# Nanobody substitutions against an ArnR1-like winged helix-turn-helix protein

The target was an ArnR1-like winged helix-turn-helix domain-containing protein from Nitrososphaerota.

Target sequence: MPLNAAGWSNRGWLEIIEFILLMCENGARKTHVMYRCNLNSKQINQYLEFLLDSGMLEMIQERPSSKRYIYKTTDLGKKFIAHYKQLASLFTKAPPPSLT

Starting nanobody, numbered sequentially along the chain: QVKLQESGGGLVQPGGSLRLSCASSVPLSSLAIMGWYRQAPGKQRELVAGINDESRAGYADSVKGRFTISRDDAKNTVFLQMNSLTTEDTAVYYCNAFGLSPSLPGAYWGQGTQVTVSS

The two are predicted to dock like this:
Amino acid sequence: MPLNAAGWSNRGWLEIIEFILLMCENGARKTHVMYRCNLNSKQINQYLEFLLDSGMLEMIQERPSSKRYIYKTTDLGKKFIAHYKQLASLFTKAPPPSLT
Amino acid sequence: QVKLQESGGGLVQPGGSLRLSCASSVPLSSLAIMGWYRQAPGKQRELVAGINDESRAGYADSVKGRFTISRDDAKNTVFLQMNSLTTEDTAVYYCNAFGLSPSLPGAYWGQGTQVTVSS
């Protein structure tokens, strides 16, 4: 993985990936994603590169013949959002206090 | 492709314990969230427990306090310790993982291991 997931307690890399994929479901500019996810330029480039390489995001022209590209979540990315939400429900519930 | 192989199932009396293992053919760092599902006869497969790469674990309400999921990255293995078993825990248990690398995208499943809780 190109990113450290040490932020699960603060904000996990899977949480960030889900947010990016959600932001990009209808297409989004890089600066919009960066702002909404509260990421610096280096961090957003690492996440976007990873998501493009994995096939969960694609770059498309914002309009025909536009020189501007936006990021859009692929069908694989949508499948990953669905699977992540299932498992994430286990993590958003407080586990029972157990010393055993 | 990722191969997940479960082991450790078997026959156990009510109140007993079992420890399931799921060995991965790739380093666990290549997989996002790993988990255990189970499917009882005539029922749909249900999520039992999940664990992330920082060893944070989550559990279905039906197993909280009785089951513990853990991981050993050096052995490429995830475990499910099951204590205080009841007949309602009888099922085939499946290991599951999500791959996030370009070569390993999507969900992967093991073949399952049978757990039977019976007197």

All structures and outcomes were computed, and none was confirmed by experiment.

## 1. A32→N and F98→N

The first step combined A32→N in the binder's CDR1 with F98→N in CDR3. A32 had grazed target W13, L14 and F80, while F98 had rested against target F80 and H83.

The variant scored below the starting design, which remained the current lead. It could not be placed reliably on the target. Losing an aromatic ring from a largely hydrophobic contact was a plausible cause, but the substitutions were not tested separately.

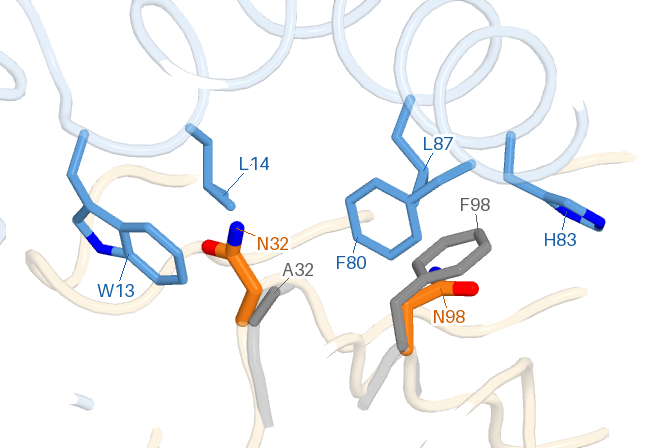
A32→N and F98→N, laid onto the starting pose near target W13, L14, F80, H83 and L87, with old side chains gray, new ones orange and target residues blue. Dashes in these pictures mark polar contacts in a single prediction; some don't hold up in repeat predictions, and the text doesn't count them.

## 2. S101→F and A107→D

Both substitutions lay in CDR3. S101 had made only slight contact with target S54, and A107 had no persistent partner.

The modelled interface improved, and the pair was carried forward. F101 lay against target M1, W13 and F50, while D107 hydrogen-bonded to target H83. Elsewhere, binder F98 gained target M56 and binder R56 gained P95, although I33 lost target L14 and L47 lost L87. Either the aromatic packing or the hydrogen bond could have produced the gain.

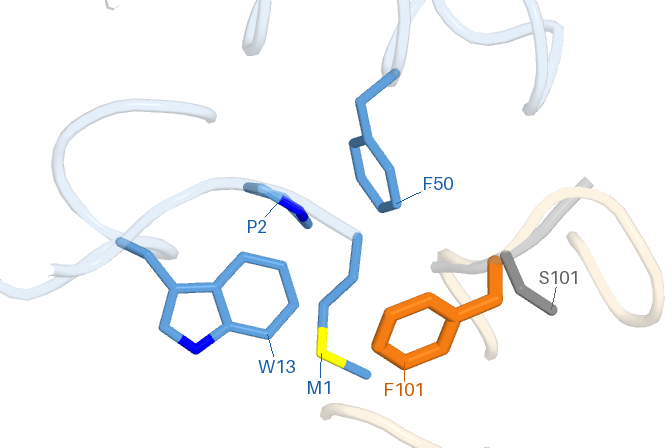
S101→F with target M1, P2, W13 and F50.

## 3. N52→T

Binder N52, in CDR2, had formed no lasting contact with the target before its replacement by threonine.

The substitution was predicted to be advantageous and joined the current lead. T52 met target L14, and its methyl group probably suited that leucine better than a polar amide did. Binder R56 traded its contact with target P95 for a salt bridge to E15. Binder L47 regained target L87, while A32 lost contact with W13.

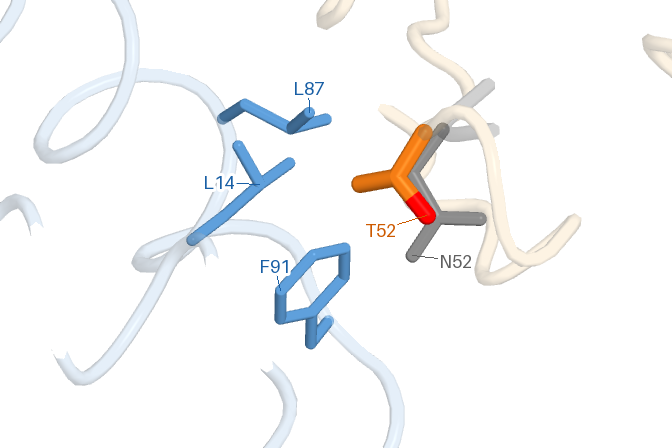
N52→T with target L14, L87 and F91.

## 4. D107→H

This step placed histidine at CDR3 position 107, where aspartate had hydrogen-bonded to target H83.

The modelled interface deteriorated sharply, and D107 was kept. H107 still touched H83, but without the hydrogen bond. Binder F98 lost target M56, and added contacts from A32 to target W13 and from I33 to H83 did not compensate. The short, negatively charged carboxylate was probably a better partner for the target's imidazole than another imidazole was.

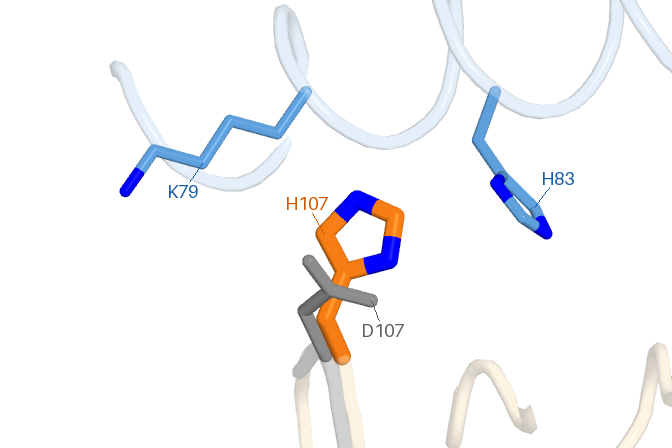
D107→H with target K79 and H83.

## 5. G106→I

Isoleucine replaced G106, a CDR3 residue that had only brushed target L76.

The variant scored far below the current lead and was dropped. I106 made just marginal contact with target L76 and F80, and the binder settled in a different position. The salt bridge from binder R56 to target E15 disappeared, as did the contacts of I33 with target F80 and of F98 with M56. The loop may have needed the compactness or backbone freedom of glycine.

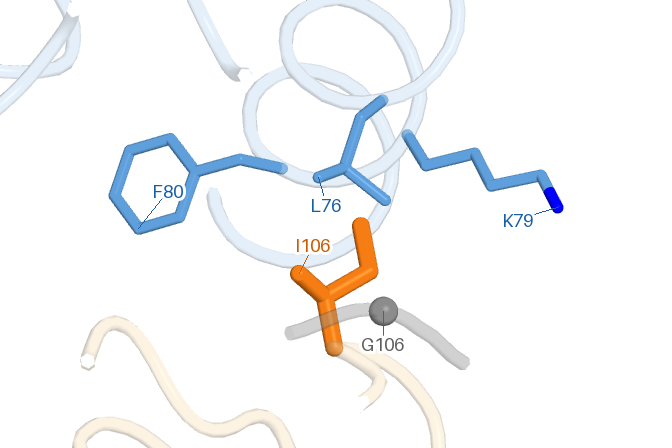
G106→I with target L76, K79 and F80.

## 6. G106→R

The same glycine, at the margin of target L76, was next exchanged for arginine.

This substitution was predicted to be highly damaging, so glycine stayed. R106 found no stable partner. Binder N96 gained a hydrogen bond to target H83 and P105 reached S54, but L47, F98 and P102 lost target L87, M56 and S54, respectively. Similar outcomes for a hydrophobic and a charged side chain suggested a constraint on size or loop shape.

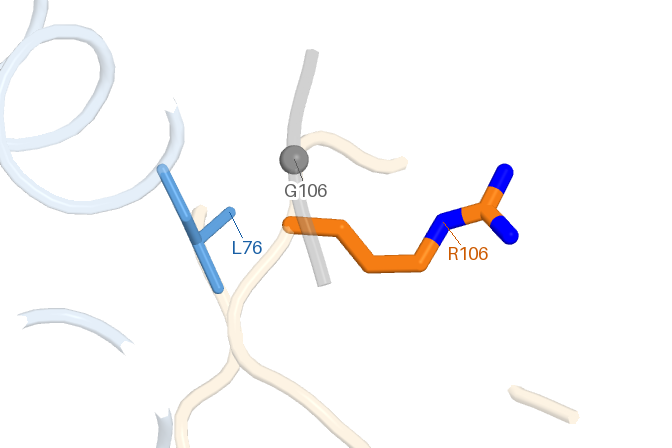
G106→R with target L76.

## 7. G58→A

Binder G58, in CDR2, had sat in light contact with target L87, L90 and F91. Alanine added a methyl group there.

The design scored below the current lead and was not retained. A58 pressed against L90 and F91, but binder L47 lost target L87 and the salt bridge from R56 to target E15 broke. Even a small side chain may have disturbed the close approach of the neighbouring binder surface.

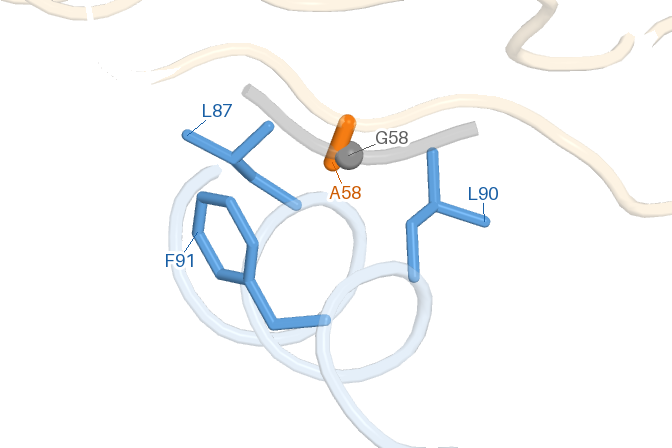
G58→A with target L87, L90 and F91.

## 8. I33→Y

In CDR1, tyrosine replaced I33, which had lain against target F80 and Y84.

The modelled interface deteriorated, leaving isoleucine in the current lead. Y33 kept those partners, added target H83 and L87, and hydrogen-bonded to the backbone of Y84. Binder F98, however, lost target M56. The larger ring may have crowded the adjacent CDR3 packing, although the contacts alone did not clearly explain the result.

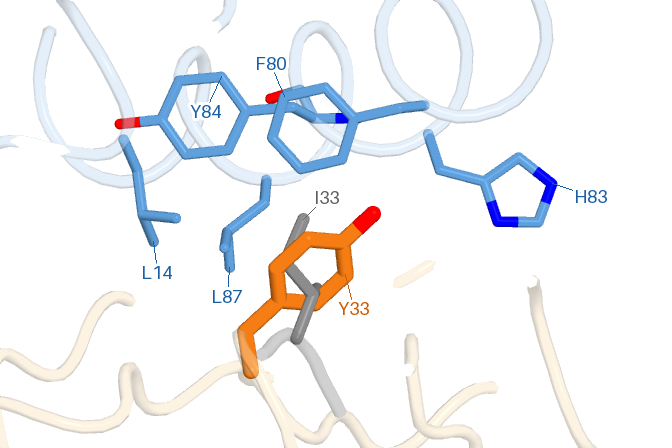
I33→Y with target L14, F80, H83, Y84 and L87.

## 9. F98→S and P102→E

This step changed two CDR3 residues. F98 had engaged target M56, K79, F80 and H83, and P102 had rested on target D53 and S54.

The pair scored far below the current lead and was discarded, with no dependable binding arrangement predicted. Serine removed a broad aromatic surface, while glutamate removed a backbone constraint and could have been repelled by target D53. As in step 1, the loss of F98 was a likely contributor but was not isolated.

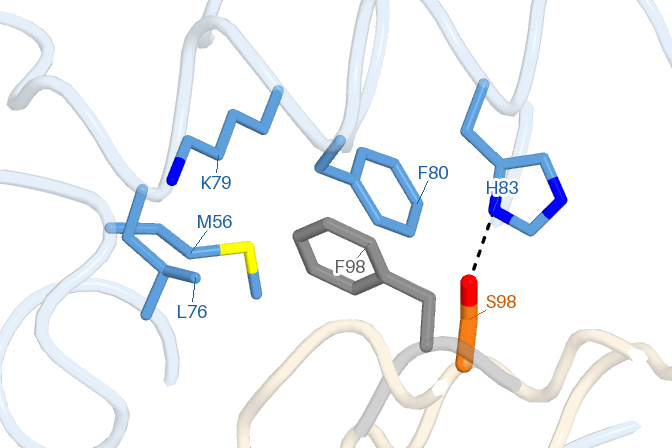
F98→S with target M56, L76, K79, F80 and H83.

## 10. P105→A

Binder P105, in CDR3, had only skimmed target S54 and L76 in the current lead. It was changed to alanine.

The modelled interface improved, and this variant became the current lead. A105 made firmer contact with S54, while binder I33 exchanged target F80 for H83. A smaller residue without proline's ring probably let the loop settle more comfortably against the target.

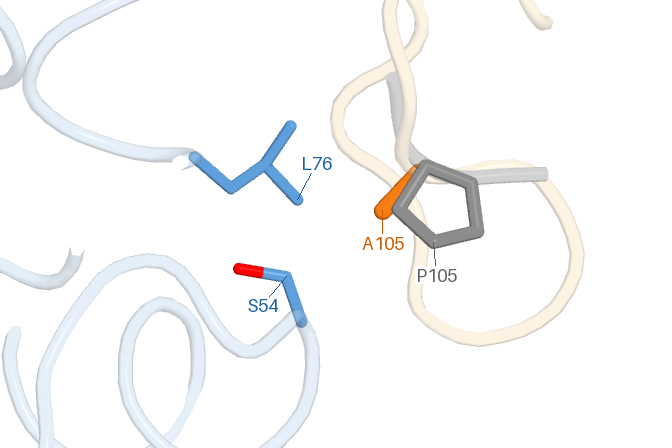
P105→A with target S54 and L76.

## 11. A105→V

The new CDR3 alanine, which sat against target S54, was then enlarged to valine.

Valine was predicted to be strongly damaging, and A105 was retained. V105 reached target M56 and L76 as well as S54, and binder I33 regained F80. However, framework residue Y37 lost a hydrogen bond to target H83, L47 lost L87, and F98 lost M56. The branched side chain may have wedged into space that F98 needed, consistent with a preference for a small residue at 105.

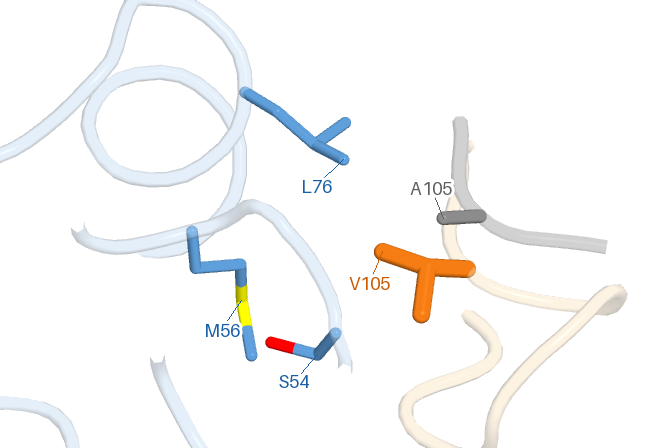
A105→V with target S54, M56 and L76.

## 12. L104→Y

Tyrosine was substituted for L104, a CDR3 residue with no consistent target contact.

The change was predicted to be tolerated, scoring about level with the current lead, and was not adopted. Y104 also stayed clear of the target, which probably explained the lack of effect.

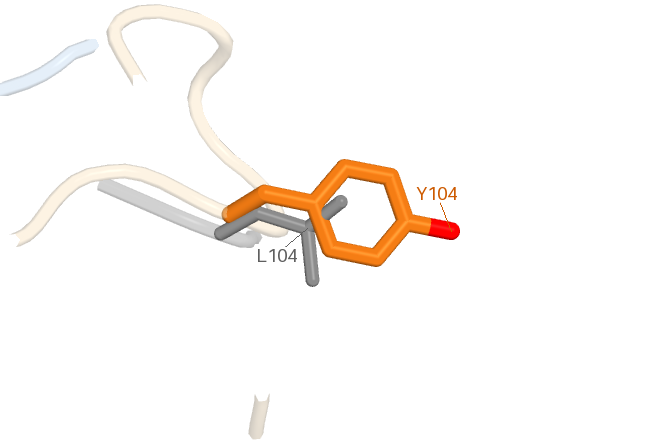
L104→Y, with no target residue close enough to be drawn.

## 13. G58→P

Proline was introduced in CDR2 in place of G58, which had lightly touched target L87, L90 and F91.

The variant scored below the current lead and was set aside. P58 made closer contact with that whole patch, but binder F98 lost target M56, P102 lost S54, and I33 switched from H83 to F80. These distant losses suggested that added bulk at 58 altered how the binder sat.

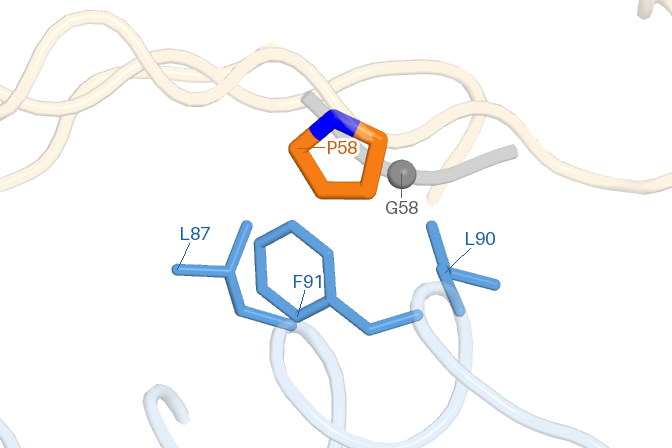
G58→P with target L87, L90 and F91.

## 14. L31→F

Binder L31, in CDR1, had no regular partner on the target and was replaced by phenylalanine.

The modelled interface was essentially unchanged, and the current lead kept leucine. F31 likewise remained outside the interface. Binder F101 picked up a contact with target P2, without apparent benefit.

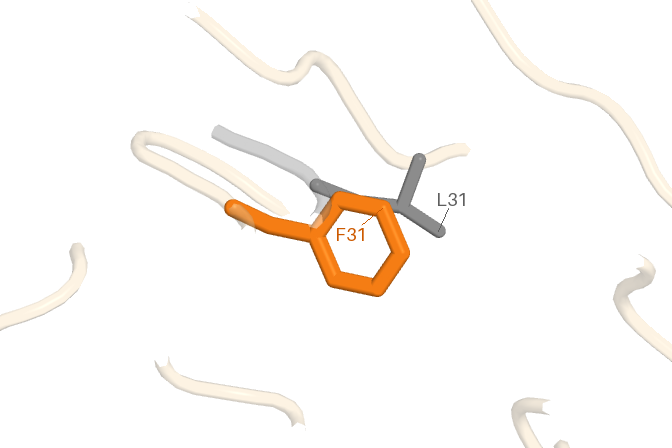
L31→F, with no target residue near enough to be shown.

## 15. A32→Y

This substitution put tyrosine at CDR1 position 32, where alanine had rested against target L14.

The modelled interface deteriorated markedly, so A32 was kept. Y32 contacted target P2, W13 and L14, but binder Y37 lost its hydrogen bond to target H83, L47 lost L87, and I33 moved from H83 to F80. The ring was probably too large to fit without disturbing the framework contacts.

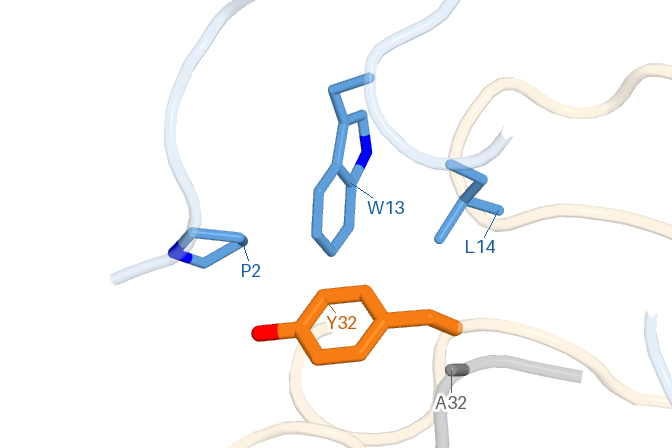
A32→Y with target P2, W13 and L14.

## 16. G58→Y

Binder G58, with its faint CDR2 contacts to target L87, L90 and F91, was changed to tyrosine.

The substitution was predicted to be damaging and was not carried forward. Y58 covered the patch, but the changes seen with proline recurred: binder F98 lost target M56, P102 lost S54, and I33 traded H83 for F80. Alanine, proline and tyrosine had all added local contact at a cost elsewhere, suggesting that glycine allowed the best overall fit.

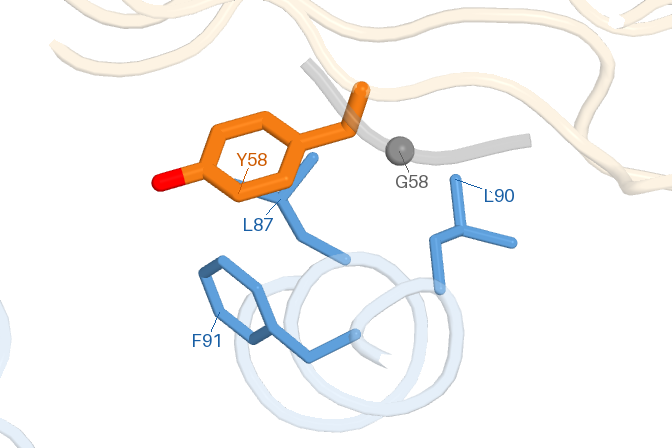
G58→Y with target L87, L90 and F91.

## The resulting design

The best design was the one from step 10, carrying N52→T, S101→F, P105→A and A107→D. It scored far above the starting nanobody, and its interface was predicted with confidence.

Final sequence: QVKLQESGGGLVQPGGSLRLSCASSVPLSSLAIMGWYRQAPGKQRELVAGITDESRAGYADSVKGRFTISRDDAKNTVFLQMNSLTTEDTAVYYCNAFGLFPSLAGDYWGQGTQVTVSS

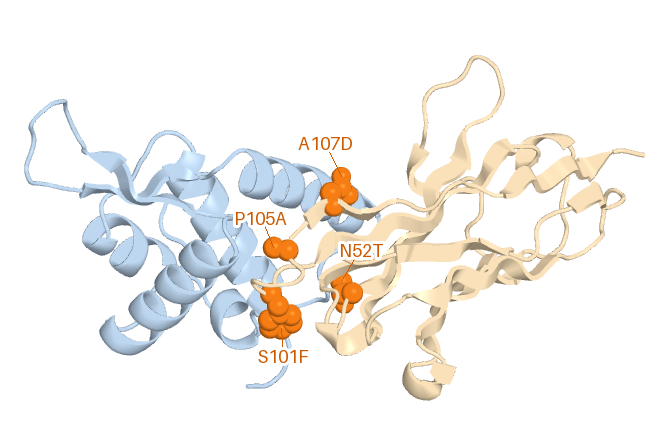
The final complex, with the target pale blue, the binder pale orange and side chains that differ from the start as orange spheres.

## What the predictions favored

The target presented a mostly helical, hydrophobic surface, and the predictions favored covering it with aromatic and aliphatic CDR3 side chains. Binder F98 lay against target M56, L76, K79, F80 and H83, and L100 against W13, F50, M56 and F80. F101 extended this cover over target W13 and F50, although it was only tested together with D107. Outside CDR3, binder I33 met target H83, Y84 and L87, framework L47 met Q86, L87 and L90, and a compact threonine at 52 suited L14 and F91.

Polar partners complemented this packing. Target H83 hydrogen-bonded to binder Y37 and D107, with aspartate strongly preferred over histidine at 107. Binder D53 hydrogen-bonded to target W13, and binder R56 formed a salt bridge with E15.

Small residues were favored at binder positions 32, 58, 105 and 106: alanine at 32 and 105, and glycine at 58 and 106. The predictions argued against enlarging these or I33, even where doing so added local contacts, and against the paired substitutions that made F98 polar. Many lower-scoring variants lost the contact between binder F98 and target M56, while aromatic substitutions at the non-contacting positions 31 and 104 offered no predicted gain.